Engineer: A phenylalanine on one of the target's helices offers an aromatic ring to pack against. The target is bacterial ATP synthase subunit delta, and the binder is a 75-residue minibinder.

Target: MNTELQGIASKYAEAVLDLAVSARQEEQMLNELKLIADVIASDRDMTIIINHPSIDSTEKKRFLSSLFQGKISELADNLIGLLADKRRLNLIPFIESNYRELLNQRKNILSASLSCSEPLADSAIANIKAQLAEHLGKTLELEVKVDPSLIGGLVLKMGDQVIDGSLKGQLRSLEKTLLSV

Starting binder: SRPMSPEELDRFIARLREYGRESKGGGSEAAVERIIDIIKRPKYDYEEEEYPEEFGEEDEEELEAWRRRQRRRNR

Predicted complex (target, then binder):
Amino acid sequence: MNTELQGIASKYAEAVLDLAVSARQEEQMLNELKLIADVIASDRDMTIIINHPSIDSTEKKRFLSSLFQGKISELADNLIGLLADKRRLNLIPFIESNYRELLNQRKNILSASLSCSEPLADSAIANIKAQLAEHLGKTLELEVKVDPSLIGGLVLKMGDQVIDGSLKGQLRSLEKTLLSV
Amino acid sequence: SRPMSPEELDRFIARLREYGRESKGGGSEAAVERIIDIIKRPKYDYEEEEYPEEFGEEDEEELEAWRRRQRRRNR
């Protein structure tokens, strides 16, 4: 299910990124997609509206355009219209995610998240970030979370891959796992 | 999903009206009231079949045409 939606969303994300690059507004468009996706994905009232069977695409377009008036570009507003006509407004969170990934690839940036059973000192986080960036040859965006439900370790997520393991002196082991896929 | 209870519907309507008031532009309040009218109607034979989640050749052509139209507008 989500894999199929990701494929469709990737098509839209590619088109929107191309347009945003041409307009030199690729970062602005990312921020606007995030704003729209947060409303759609996190706000139950908005989810009810965009999925409501009695509200046609014209009314959905009008409502969303009014809600975001003054907060989004004409390109973002036109994207909402296209998706409403195709009944694909629910794809917007996936489009944002795919757009961010494509933009990061364009900038040679790797996004990663690290979930830990216990809080890490800032110096440990910086060291992990530096070691990962050095081994992977990429600029790294690293988000760190505390998840007390983890048993005995760390979970590293990079793009679509999830590595469940310790990050102590085992950075090389983790690197081997990523390369052996 | 189950229908909202009358209390849930009242709270939902109140939140929609707040969105309308907080938005800039006079059109958002009117759009919110149209949405409320639609939602408050008794359920009738509105059959809505969801579109399949497929992206075919027609979708690719439509997206490319849309992309070209947006590029011209951005000039």

Analyst: That is target Phe63, beside the binder's second helix. The binder's first helix meets target Asp45 and Ile49, and a long loop leads to its third, which lies along target Leu19, Leu75 and Leu82. All structures and binding changes here are computed, and none is confirmed by measurement.

Engineer: Each step mutates the reference, the best binder so far. Do tyrosine in place of Ile39, glutamine in place of Phe55 and glutamate in place of Arg71 strengthen its hold?

Analyst: No, predicted binding weakens, with no reliable pose. In the reference, Ile39 touches target His52 and Ile55, Phe55 meets target Ile8, Lys11 and Tyr12, and Arg71 pairs with target Asp18. Glutamate could repel that aspartate, but no mutation is isolated.

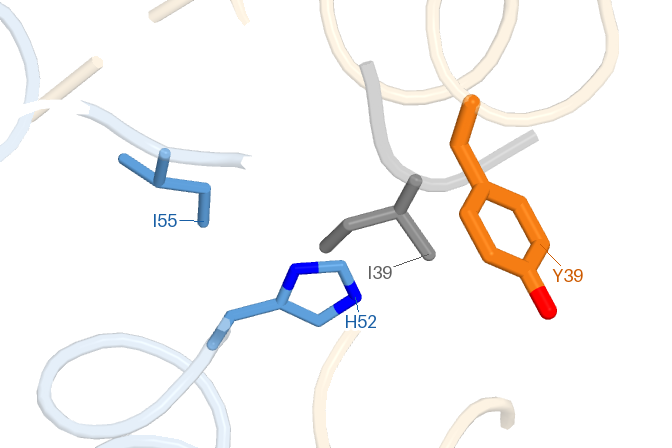
Tyrosine in place of Ile39, overlaid on the earlier pose near target His52 and Ile55, with the old side chain gray, the new orange and target residues blue. Here and below, any dashes link polar atoms that lie close in one sampled model; the text follows the consensus of the predictions, so the two can differ.

Engineer: What follows from leucine in place of Phe12, alanine in place of Glu48 and phenylalanine in place of Trp66?

Analyst: Predicted binding weakens, and placement is uncertain. Glu48 has no steady partner, but Phe12 covers target Asp45 and Ile48, and Trp66 lies among target Leu19, Leu75, Asn78, Leu79 and Leu82. Smaller side chains may cover less.

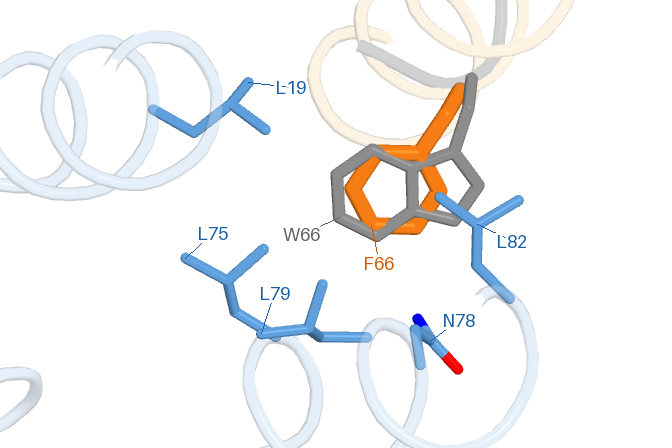
Phenylalanine in place of Trp66, with target Leu19, Leu75, Asn78, Leu79 and Leu82.

Engineer: True or false: asparagine in place of Leu16, glycine in place of Ala31 and methionine in place of Tyr51 loosen binding.

Analyst: True, by prediction, and no dependable pose emerges. The original residues touch target Ile49, Phe63 and Arg87, respectively. Asparagine may suit that nonpolar contact poorly, and glycine may loosen the second helix.

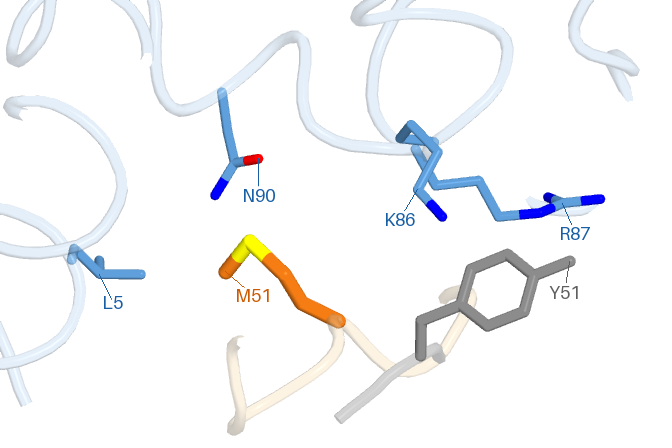
Methionine in place of Tyr51, overlaid on the earlier pose near target Leu5, Lys86, Arg87 and Asn90.

Engineer: Predict the effect of isoleucine in place of Ala31, valine in place of Ile39 and aspartate in place of Pro42.

Analyst: Probably much stronger engagement, so this becomes the reference. Ile31 reaches target Glu59 and Arg62 as well as Phe63. Loop residue 42, previously without a steady partner, hydrogen-bonds to target His52 and Ser54, while Val39 only grazes the surface. Fuller packing and new hydrogen bonds may both contribute.

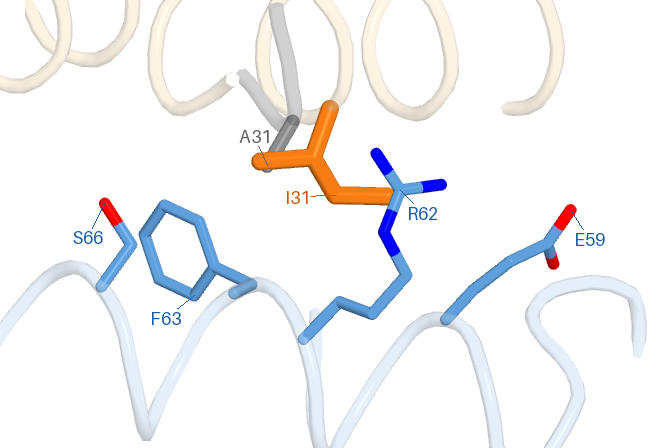
Isoleucine in place of Ala31, with target Glu59, Arg62, Phe63 and Ser66.

Engineer: Identify the impact of alanine in place of Glu54, leucine in place of Phe55 and alanine in place of Gln70.

Analyst: Computed binding strength decreases. Position 54 makes little contact either way, and Leu55 loses target Tyr12. On the third helix, Ala70 keeps target Leu19 but loses Leu75 and the hydrogen bond to Asn78, a plausible cost.

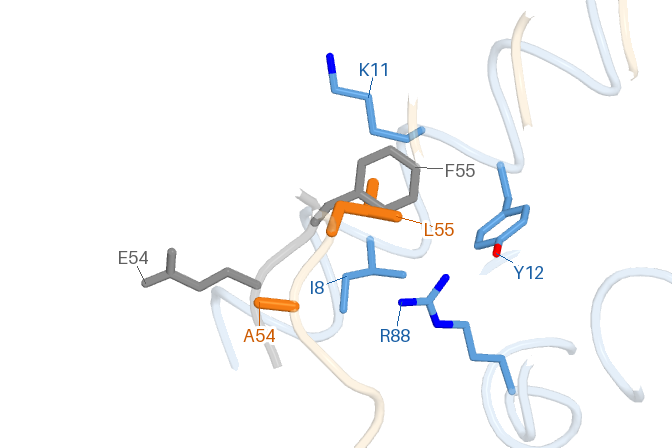
Leucine in place of Phe55 and alanine in place of Glu54, with target Ile8, Lys11, Tyr12 and Arg88.

Engineer: Are proline in place of Glu48 and leucine in place of Phe55 an improvement?

Analyst: Yes, a predicted improvement, and the new reference. Position 48 shifts from target Asn90 to Asn51, and proline may stiffen the loop. Leu55 again keeps target Ile8 and Lys11 without Tyr12, so the previous setback more likely involves the alanines.

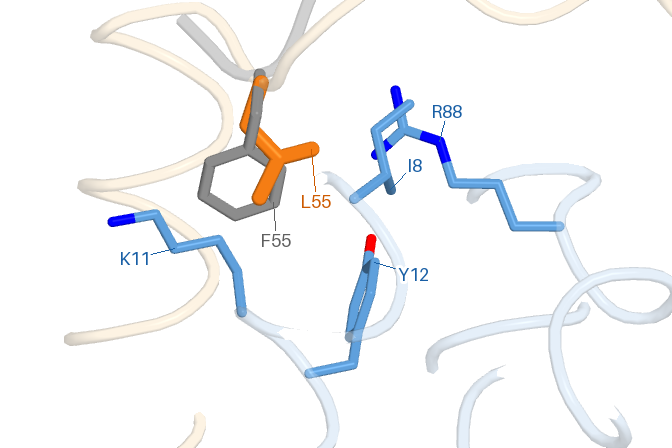
Leucine in place of Phe55, with target Ile8, Lys11, Tyr12 and Arg88.

Engineer: Do leucine in place of Phe12 and proline in place of Glu47 strengthen binding?

Analyst: No, predicted binding stays roughly level, so the reference stands. Leu12 keeps target Asp45 and Ile49 but loses Ile48, and position 47 still only brushes target Asn51. A smaller nonpolar residue seems tolerable at 12.

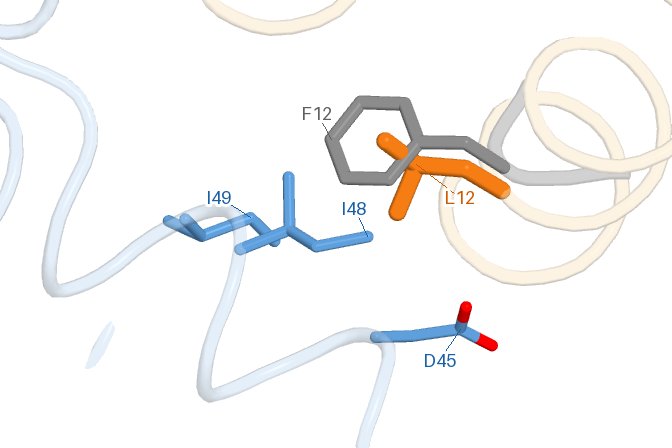
Leucine in place of Phe12, with target Asp45, Ile48 and Ile49.

Engineer: What comes of leucine in place of Ile35 and proline in place of Glu53?

Analyst: Predicted binding becomes much weaker, without a trustworthy pose. In the reference, Ile35 nestles against target Ile49, Ile55 and Phe63, and Glu53 touches target Glu4 despite their like charges. Leucine preserves the nonpolar character, whereas proline might distort the loop.

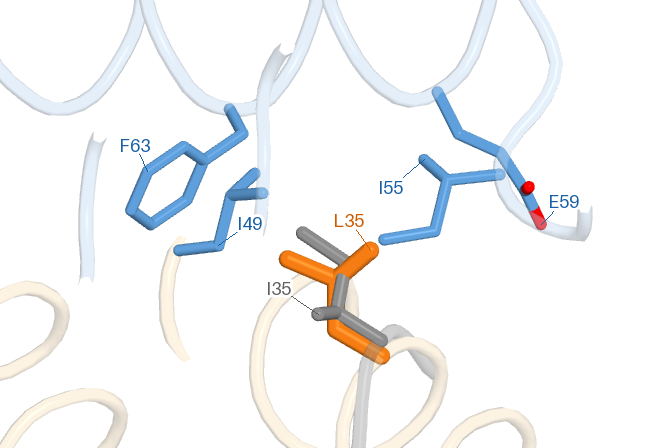
Leucine in place of Ile35, with target Ile49, Ile55, Glu59 and Phe63.

Engineer: True or false: tyrosine in place of Leu16 and tyrosine in place of Asp59 loosen binding.

Analyst: True, greatly so in the prediction. Tyr16 adds target Asp45 and Phe63 to its Ile49 contact. Tyr59 trades salt bridges with target Lys86 and Arg88 for packing on Ile8, Lys11 and Tyr12. The added packing apparently cannot replace the charge pairing, though Tyr16 may also fit poorly.

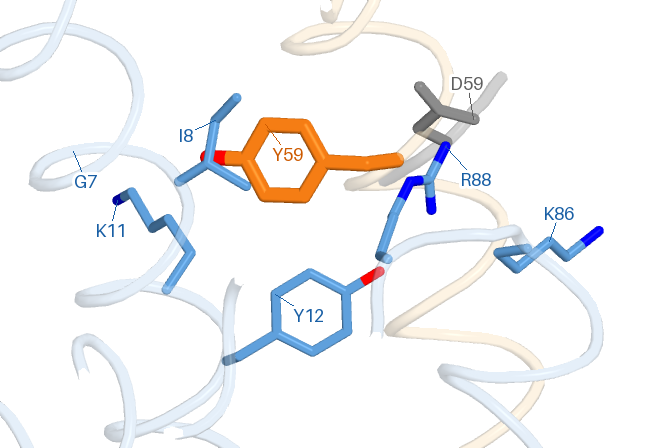
Tyrosine in place of Asp59, with target Ile8, Lys11, Tyr12, Lys86 and Arg88.

Engineer: Predict the effect of alanine in place of Ser23, proline in place of Lys24 and phenylalanine in place of Trp66.

Analyst: Probably far weaker engagement. Loop positions 23 and 24 hardly reach the target, and Phe66 keeps tryptophan's partners. The smaller ring may fill the leucine patch less well, and binder Asp42 loses its hydrogen bond to target Ser54, but the contacts leave the cause unsettled.

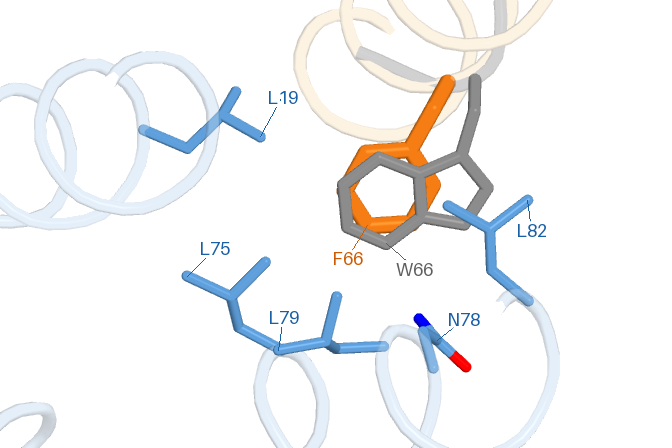
Phenylalanine in place of Trp66, with target Leu19, Leu75, Asn78, Leu79 and Leu82.

Engineer: Identify the impact of glutamine in place of Ile31 and lysine in place of Asp59.

Analyst: Computed binding strength falls sharply. Gln31 keeps target Arg62 and Phe63 but loses Glu59. Lys59 has no steady partner, plausibly repelled by target Lys86 and Arg88, which aspartate pairs with. Either mutation could be responsible.

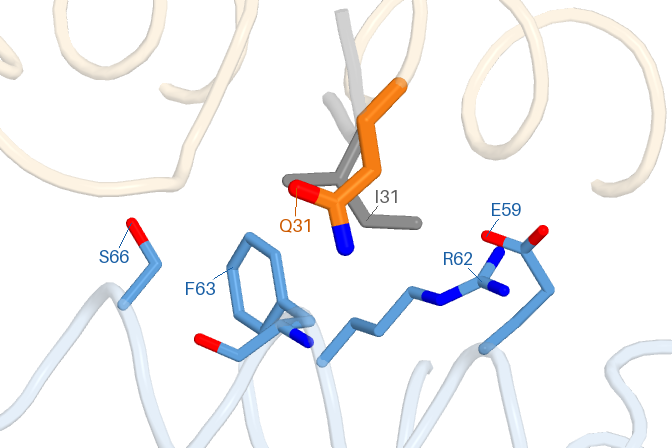
Glutamine in place of Ile31, with target Glu59, Arg62, Phe63 and Ser66.

Engineer: Are aspartate in place of Gly25, alanine in place of Ser28 and leucine in place of Ile35 an improvement?

Analyst: No, predicted binding is roughly equal, and the reference stays. Asp25 gains a hydrogen bond to target Ser66, which position 28 still only skims. Leu35 keeps isoleucine's partners, suggesting that Pro53 is the likelier problem in their earlier pairing.

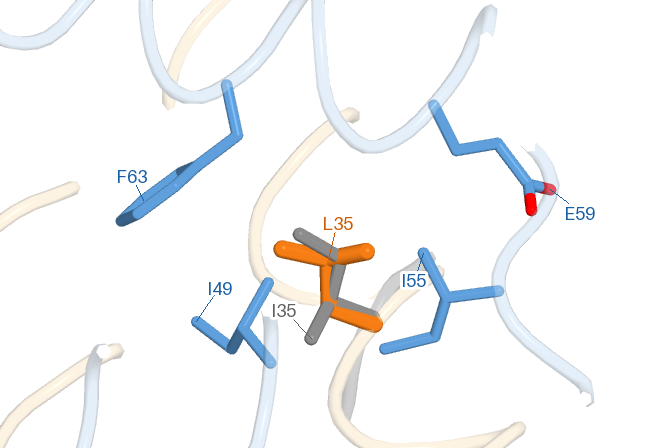
Leucine in place of Ile35, with target Ile49, Ile55, Glu59 and Phe63.

Engineer: Do proline in place of Lys24 and aspartate in place of Gly25 strengthen binding?

Analyst: No, the prediction hardly moves, so neither is kept. Position 24 stays without a partner, and Asp25, like glycine, merely grazes target Gln69. Pro24 seems tolerated, which turns suspicion toward its earlier companion, Phe66.

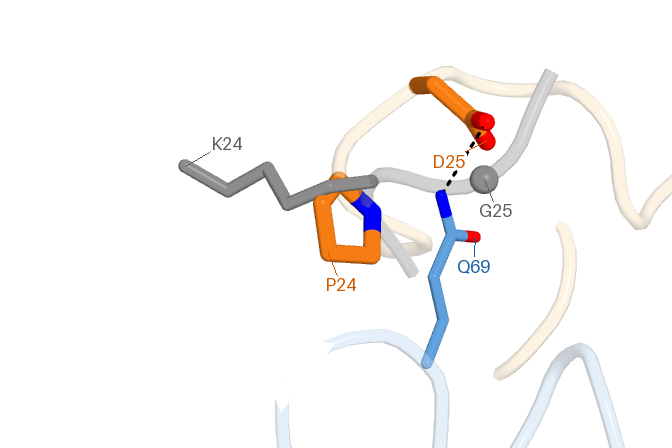
Aspartate in place of Gly25 and proline in place of Lys24, with target Gln69.

Engineer: What results from aspartate in place of Gly25, alanine in place of Val32 and phenylalanine in place of Trp66?

Analyst: Predicted binding becomes far weaker, with no reliable placement. Asp25 is tolerated in other steps, and Val32 only brushes target Phe63, though it could support the fold. Every variant with Phe66 fares worse, implicating tryptophan's broad ring without isolating it.

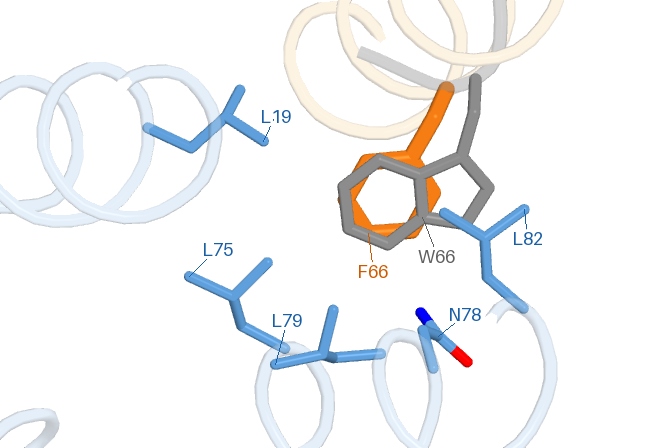
Phenylalanine in place of Trp66, with target Leu19, Leu75, Asn78, Leu79 and Leu82.

Engineer: True or false: tryptophan in place of Phe12, valine in place of Tyr46 and leucine in place of Glu62 loosen binding.

Analyst: True, the predicted loss is large and the pose uncertain. Tryptophan may crowd Phe12's spot by target Ile48 and Ile49. Valine lacks Tyr46's reach across target Asn51, His52 and Pro53, and leucine cannot replace Glu62's salt bridge to target Lys86.

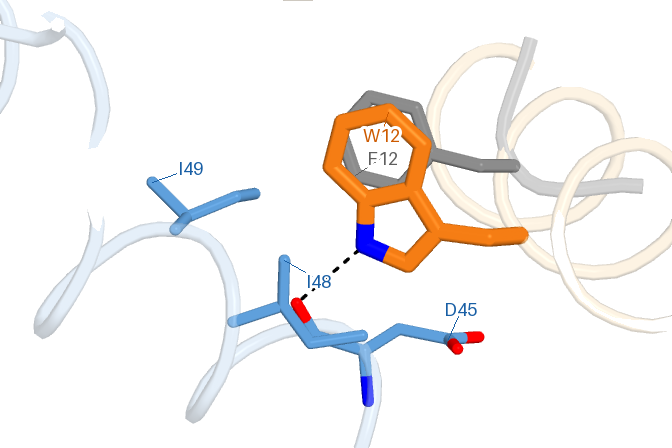
Tryptophan in place of Phe12, with target Asp45, Ile48 and Ile49.

Engineer: Which design comes out best?

Analyst: The one carrying Ile31, Val39, Asp42, Pro48 and Leu55, predicted to bind far better than the start, with a confidently modelled interface.

Final binder: SRPMSPEELDRFIARLREYGRESKGGGSEAIVERIIDIVKRDKYDYEPEEYPEELGEEDEEELEAWRRRQRRRNR

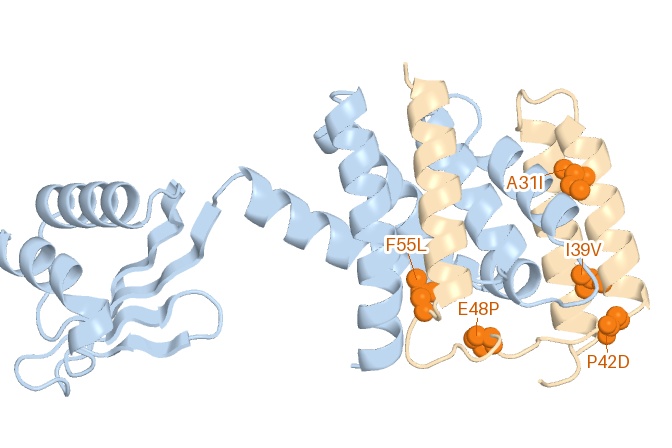
The final complex, target pale blue and binder pale orange, with side chains changed from the start as orange spheres.

Engineer: What does this target want from a binder?

Analyst: The predictions favor nonpolar side chains at binder positions 12, 16, 31 and 35, covering target Ile49, Ile55 and Phe63. In the long loop, they favor Asp42 and Tyr46 around target His52, and Pro48 together with Leu55. On the third helix, they favor Trp66 against the leucine patch, Gln70 bonding to target Asn78, acids at 59 and 62 facing target Lys86 and Arg88, and Arg71 opposite target Asp18.

They disfavor variants that shrink Trp66 or Gln70, remove those charge pairs, or put proline at 53, while binder positions 24 and 25 appear forgiving. Because the mutations come in groups, each preference is an inference.